The starting design was a minibinder of 83 residues, modelled against nicotinate-nucleotide adenylyltransferase from Cyanobacteriota, an enzyme of NAD synthesis; the target sequence used may be one domain of it. Structures and outcomes alike were computed, not measured: each verdict on binding came from how a structure prediction model judged the interface.

Target sequence: MVEGNARAIALFGTSADPPTLAHGAILSQLARRFDWVAVWASDNPFKPQQTAIEHRTCMLQLAIASVNIPQANVGLHQELSSPRTWETLCRARARWGPSAALTLVVGSDLVGQIPQWYASRQLLRAVRLLVVPRPGYPMTAHDFEAIRRLGGQPEAAPFQVPAVSSTAYREQQAAGAVADPVEAYIRRHRLYACQNVAST
Starting binder sequence: SPKLTEEEVRAQAETLTANYLNMLAGKSVPAAPLKNFAKALGVSAGNDALATILEQMEAVKDKKTKEEKVEKAFNSFMELNRR

Predicted starting complex, target first:
Amino acid sequence: MVEGNARAIALFGTSADPPTLAHGAILSQLARRFDWVAVWASDNPFKPQQTAIEHRTCMLQLAIASVNIPQANVGLHQELSSPRTWETLCRARARWGPSAALTLVVGSDLVGQIPQWYASRQLLRAVRLLVVPRPGYPMTAHDFEAIRRLGGQPEAAPFQVPAVSSTAYREQQAAGAVADPVEAYIRRHRLYACQNVAST
Amino acid sequence: SPKLTEEEVRAQAETLTANYLNMLAGKSVPAAPLKNFAKALGVSAGNDALATILEQMEAVKDKKTKEEKVEKAFNSFMELNRR
């Protein structure tokens, strides 16, 4: 819970390729804990194997709408996407103002990399860091201490996330990994399995 | 309850068309209007309702002006409202 009158904003970038029930669970938990949840589909134009951003943003919008809680405080913010998280934070600060309490939400798979990000000291002093557990990427005291040494405020998320992943969906098409409207979108646009069926 | 009025459906067509165009342009889009419209139609939040609404939004791309896009969405949404 945010103390005082500061507006608490969660910033959650994700590949969403596709968005899964784990993304939905994360968004649900963030919506309960923050005044606003800004989510975007991450894009790297130098990774041509990623599903097109137009598809990923549509699927993300469907995934958000599929979450079974009020959605009044969640929005898709593609304007925040940047190869540099520092630029994302500058855009977020310009959007929500100097008094907003910004929290950057990352998976535990990224925590060890953060000290090497562009402007990591400025970044970590500008936000709180909420780390969501990912299977296979344990949160370590070493990684959290490295973040603190750079001036960051890391916190392990106090909630559980379903053990589903976009990679498992793409590779195995595990039943129940994505929300029904997202599955319908994937089938309609012949994504993943439809793109792979002709080659296998 | 009762079906949405024509005026209510038109307001949704305006809102969801604007949101869809903003999404395509990489601008911010609030999440609630899509879910709220699906609920107002009395259709479950299952794969048919949400995916169908987005499919109808994809179809507005074939129109030239924003006004034509809204009218396309409005007609499609009136058909959903009758179901």

The binder sat on the target with its first three helices and the loop between helices 1 and 2. From helix 1, binder Met23 packed on target Thr57, Cys58, Gln61 and Leu76. In the loop, binder Gly26 and Val29 made backbone hydrogen bonds to the backbones of target Glu79 and Leu76, and the backbone of Ser28 also bonded to Glu79. Helix 2 lay near target residues 61 to 74. Helix 3 placed Leu50 and Leu54 on a greasy patch that included target Ala65, Leu62 and Cys58, while binder Glu55 and Glu58 formed salt bridges with target Arg188.

The first design carried Ala32Arg. Ala32, in binder helix 2, made only slight contact with target Ala72. The predicted outcome for binding was a steep decline, so the starting design remained the template. The model no longer settled on a placement for the binder, and no contacts of Arg32 could be read. A likely reason was size: arginine is long and charged, and the alanine had sat close to the target's surface.

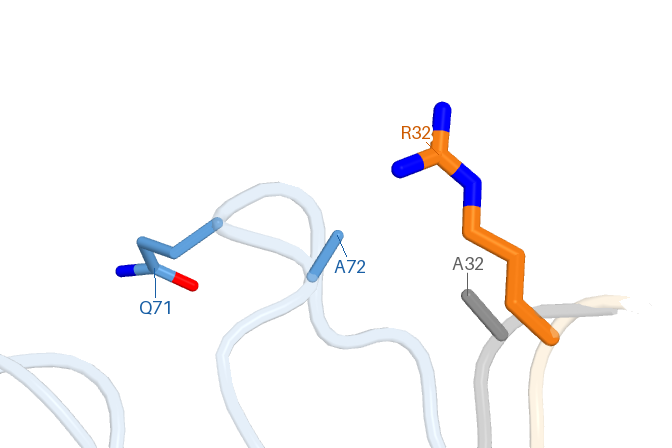
Ala32Arg in close-up, with the old side chain in gray, the new one in orange and target residues Gln71 and Ala72 in blue. These views use one predicted model apiece and draw its polar contacts as dashes; a bond that most other predictions lack is treated as absent in the text.

The next design combined Val29His, Leu34Ser and Ala51Tyr. Val29 held its backbone bond to target Leu76, Leu34 in helix 2 packed on target Gln61 and Ala65, and Ala51 in helix 3 lightly touched target Leu62, Pro181 and Ala184. Given these three changes, the binder would likely bind the target much worse, and the template stood. No reliable arrangement emerged, so the new contacts were unknown. Serine offers far less nonpolar surface than leucine, which may have contributed, but the three changes could not be told apart.

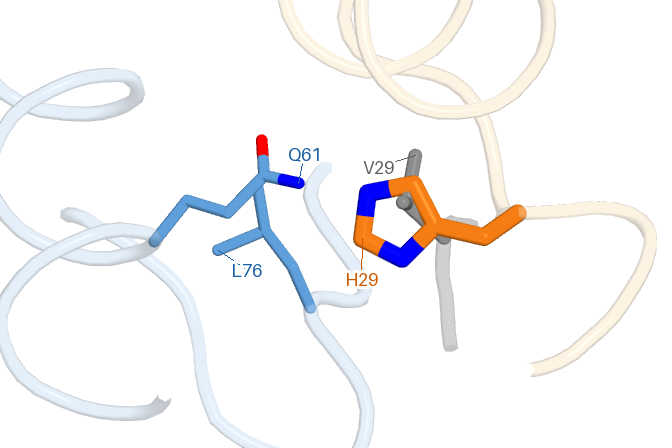
Val29His, laid onto the earlier design's pose, with target residues Gln61 and Leu76.

Ala31Leu came alone. Ala31, in helix 2, packed on target Ile64, and its backbone bonded to the backbone of target Val74. The Ala31Leu variant was likely to bind the target far less avidly than the template, which was kept. The predicted complex lost its definition here too. Leucine is nonpolar like alanine but bulkier, so crowding was the plausible explanation.

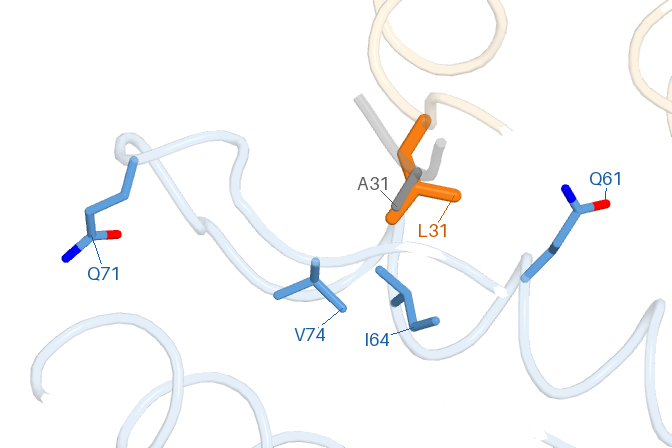
Ala31Leu in close-up, with target residues Gln61, Ile64, Gln71 and Val74.

Ser1Met changed the first residue of the binder, in a loop with no steady contact to the target. Swapping in Met1 was predicted to leave the binder a stronger binder of the target, and the change was carried forward into the template. Met1 made no steady contact either, so the interface did not explain the gain.

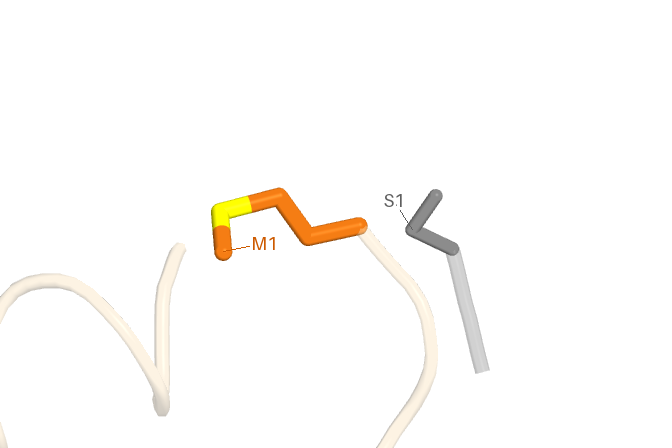
Ser1Met in close-up, with no target residue near enough to be drawn.

Another design brought together Lys35Phe, Asn47Asp and Lys63Gly. Lys35, in helix 2, packed on target Ala65 and used its side chain to bond to the backbone of target Val67. Asn47 and Lys63, both in loops, had no steady contact in the template. What the trio did, basically, was cut predicted binding sharply, and the template was unchanged. Phe35 only grazed target Ala65 and Asn68, and Asp47 only grazed Pro181. Farther along, Leu54 lost its packing on target Tyr185 and Glu58 its salt bridge with Arg188. In this pose the phenylalanine seemed to gain too little packing to repay the lost lysine bond, though no single change could be blamed.

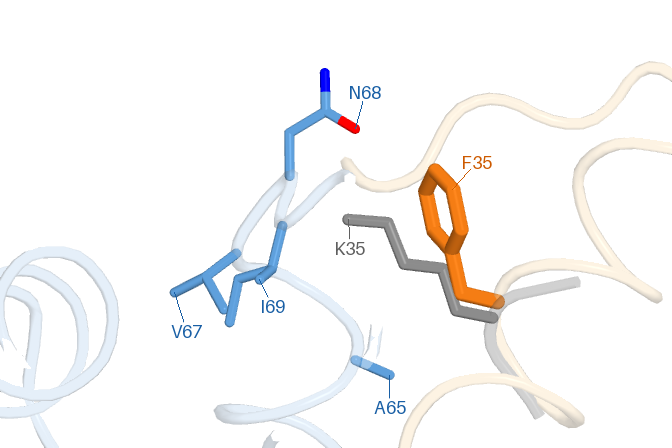
Lys35Phe in close-up, with target residues Ala65, Val67, Asn68 and Ile69.

Lys27Met, Ala32Met and Glu58Met were then made together. Lys27 brushed target Leu76 and Glu79, Ala32 packed on target Ala72, and Glu58 held a salt bridge with Arg188 and a hydrogen bond to His189. All told, the triple variant was predicted to bind the target much more weakly, and the template stayed. Its pose was too uncertain to show what the methionines did. Methionine carries no charge and could not have replaced Glu58's salt bridge, a probable part of the loss, but the other two changes may have mattered as well.

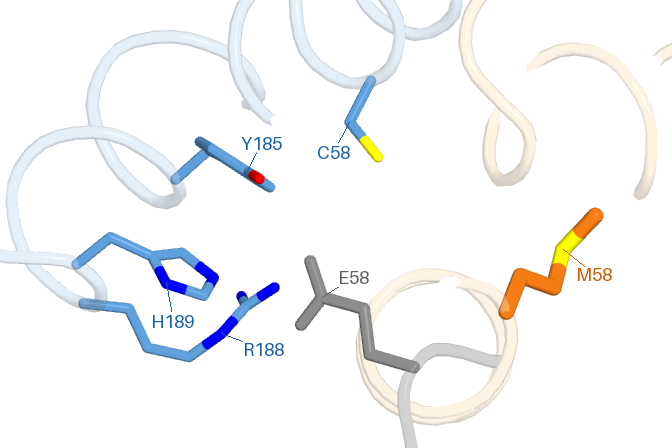
Glu58Met, laid onto the earlier design's pose, with target residues Cys58, Tyr185, Arg188 and His189.

Lys69Arg lay in helix 4, away from the target. The predicted outcome for binding was a decline, and the template kept Lys69. Arg69 touched the target no more than the lysine had. Both side chains are positively charged, and the contacts offered no explanation.

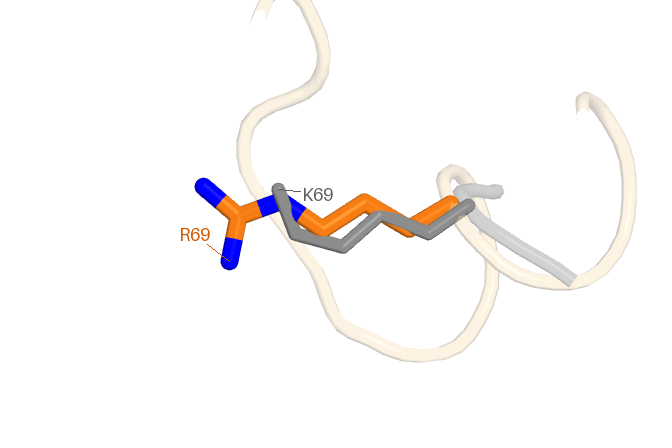
Lys69Arg in close-up, with no target residue near enough to be drawn.

Thr17Val was a change in helix 1, again at a residue without steady target contact. Given Val17, the binder would likely bind the target worse, so the threonine was retained. Val17 made no steady contact. The swap removed a hydroxyl group, which may have mattered within the binder, but nothing at the interface showed why.

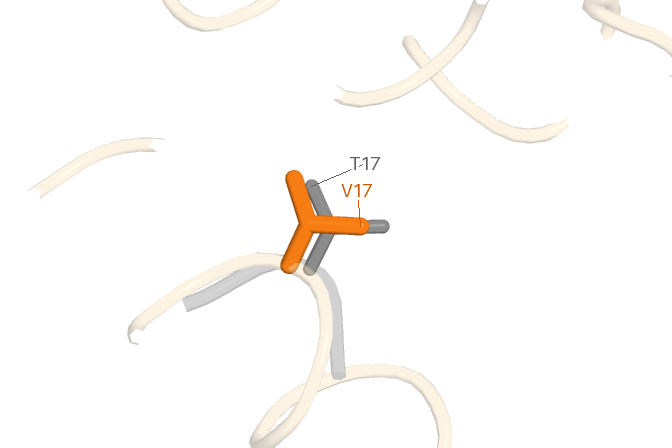
Thr17Val in close-up, with no target residue near enough to be drawn.

Ala45Pro fell in the loop between helices 2 and 3, where Ala45 had no steady target contact. The Ala45Pro variant was likely to bind the target far less avidly than the template, which therefore kept its alanine. The placement of the complex became unreliable. Proline is rigid, and it may not have suited the loop in this sequence.

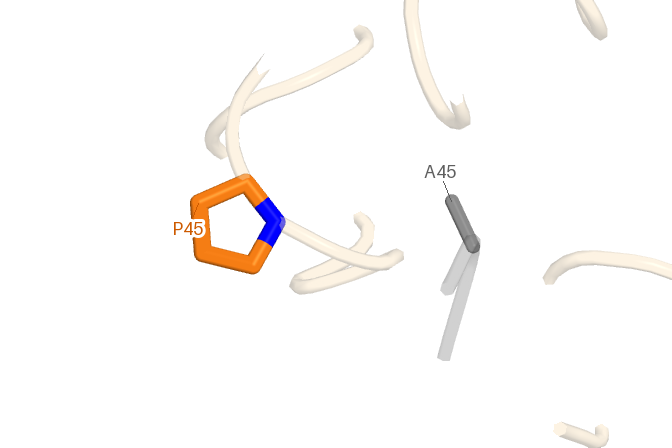
Ala45Pro, laid onto the earlier design's pose, with no target residue near enough to be drawn.

A further design joined Lys35Pro, Leu50Pro and Leu54Phe. Lys35 still had its packing on target Ala65 and its side-chain bond to the Val67 backbone. Leu50 packed on target Ala65, Ser66 and Pro181, and Leu54 on Cys58, Leu62 and Tyr185. Swapping in all three was predicted to leave a far weaker binder of the target, and none was kept. No trustworthy contacts remained to compare. Proline tends to disturb helices, and two had been placed in them, which may explain much of the loss; the effect of Phe54 could not be separated.

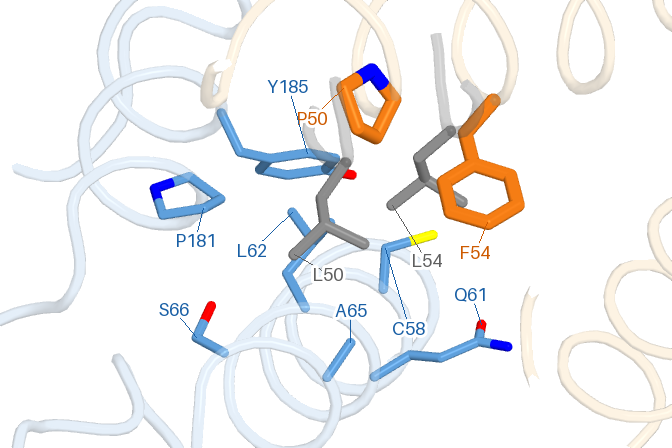
Leu50Pro and Leu54Phe, laid onto the earlier design's pose, with target residues Cys58, Gln61, Leu62, Ala65, Ser66, Pro181 and Tyr185.

Asn19Gly changed a helix 1 residue that made no steady contact with the target. What Asn19Gly did, basically, was reduce predicted binding by a wide margin, so Asn19 stayed in the template. Gly19 made no steady contact, and Ala32 lost its packing on target Ala72. Glycine makes helices more flexible, so the harm may have come through the binder's own shape.

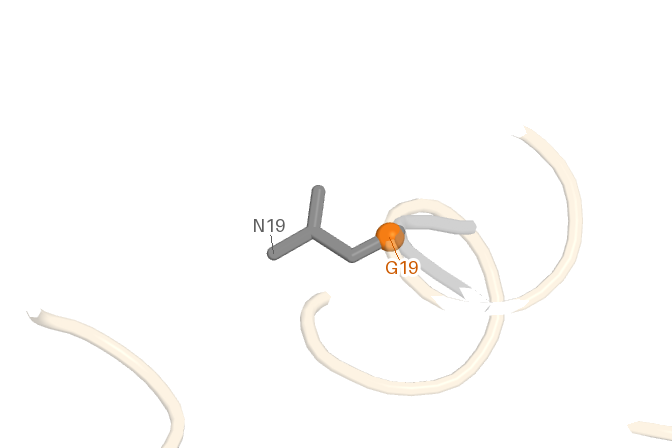
Asn19Gly in close-up, with no target residue near enough to be drawn.

Ala51Asp put an acid in helix 3, where Ala51 packed on target Pro181. All told, the Ala51Asp variant was predicted to bind the target more strongly, and Asp51 joined Met1 in the template. Asp51 packed on target Leu62, Ala184 and Tyr185 and formed a salt bridge with Arg188. The attraction between opposite charges was the likely source of the gain.

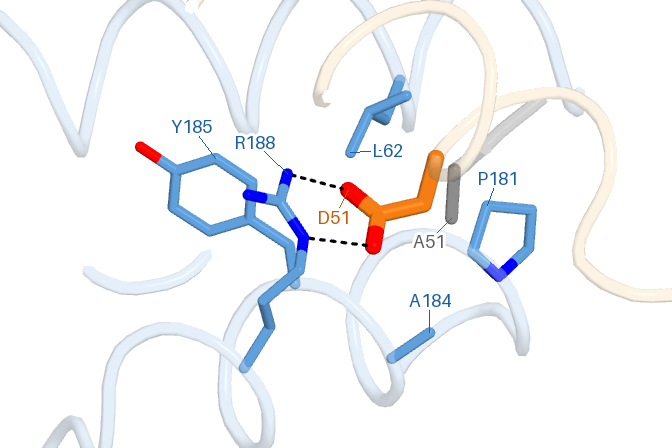
Ala51Asp in close-up, with target residues Leu62, Pro181, Ala184, Tyr185 and Arg188.

Lys35Glu returned to helix 2, where Lys35 packed on target Ala65 and bonded through its side chain to the Val67 backbone. The predicted outcome for binding was a severe decline, and the template kept its lysine. The model could not place the complex with confidence. Glutamate reverses the charge of lysine and probably could not stand in for it at that bond.

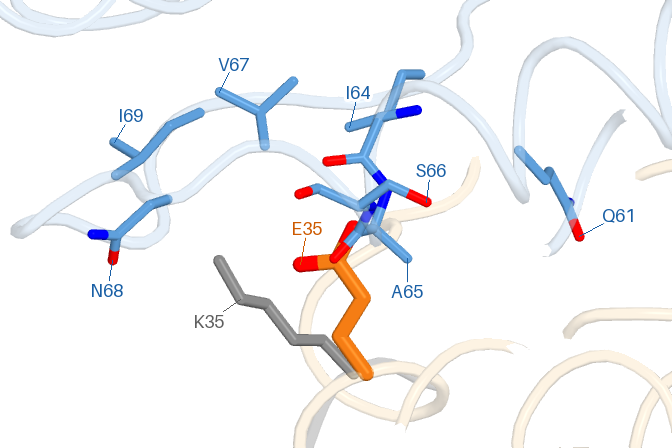
Lys35Glu, laid onto the earlier design's pose, with target residues Gln61, Ile64, Ala65, Ser66, Val67, Asn68 and Ile69.

Lys35Phe, Ala45Pro and Lys63Gly were next combined. Lys35 had the same contacts as before, while Ala45 and Lys63 had none that were steady. Given this trio, the binder would likely bind the target better, and all three changes entered the template. Phe35 packed on target Ala65 and Gln71. Pro45 packed on Ser66 and Asn68, and its backbone bonded to Ser66. Gly63 stayed clear of the target. Ala32 now packed on Gln71 and Leu50 gained Leu62, though Ala31 lost Ile64. The added packing plausibly outweighed the lost lysine bond, but credit could not be divided among the three.

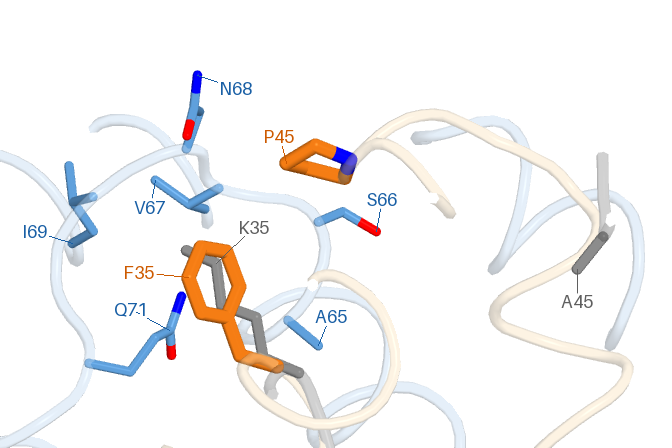
Lys35Phe and Ala45Pro in close-up, with target residues Ala65, Ser66, Val67, Asn68, Ile69 and Gln71.

Asn19Gly was also tried on this newer template, where Asn19 still had no steady target contact. The Asn19Gly variant was likely to bind the target far less avidly than the template, and it was not adopted. This time the pose itself became uncertain. A loosened helix 1 remained a reasonable inference, consistent with the earlier background.

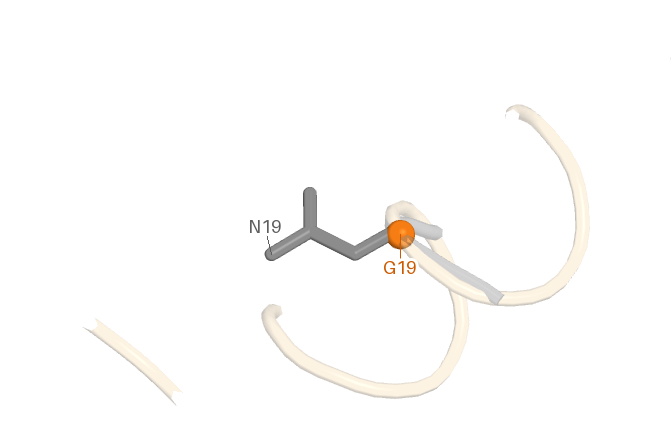
Asn19Gly, laid onto the earlier design's pose, with no target residue near enough to be drawn.

The best design overall was therefore the one carrying Ser1Met, Lys35Phe, Ala45Pro, Ala51Asp and Lys63Gly, predicted to bind far better than the starting design.

Final binder sequence: MPKLTEEEVRAQAETLTANYLNMLAGKSVPAAPLFNFAKALGVSPGNDALDTILEQMEAVKDGKTKEEKVEKAFNSFMELNRR

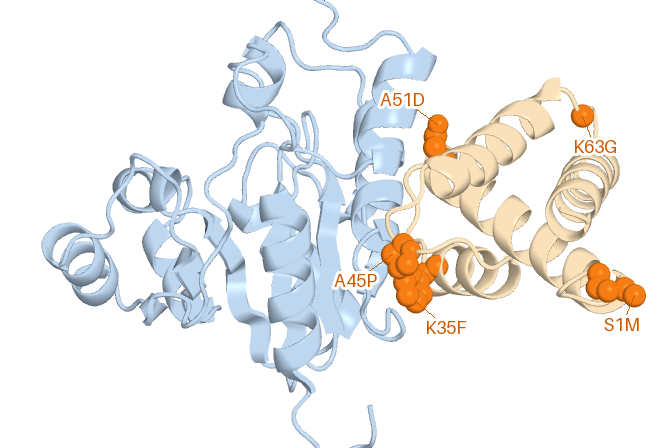
The whole final complex, with the target in pale blue, the binder in pale orange and the side chains that differ from the start as orange spheres.

For this target, the predictions favored a binder that matched a greasy patch and a charged corner at once. Met23, Leu34, Leu50 and Leu54 supplied nonpolar side chains for the patch around target Cys58, Leu62 and Ala65; changes at the three leucines were tried only in failing combinations, so their individual weight was unproven. The loop from Gly26 to Val29 held target Leu76 and Glu79 through its backbone, which argued for preserving its shape.

Near target Arg188, the predictions favored acids: Asp51 was supported by a change made alone, and Glu58 more tentatively. Asp48 sat close to target Asp180, a like charge, so further acids on that side called for caution. Positions 31 and 32 favored alanine, since a larger side chain at either one, tested alone, was predicted to be costly.

Position 35 depended on its surroundings. Lysine served early on, glutamate did poorly, and phenylalanine did well only alongside Pro45 and Gly63, in a template that already had Asp51. Pro45 likewise failed alone in the earlier template, so the two were best treated as a set. Away from the interface, the predictions favored keeping Thr17, Asn19 and Lys69, and above all avoiding glycine at position 19, which did badly in both templates tried.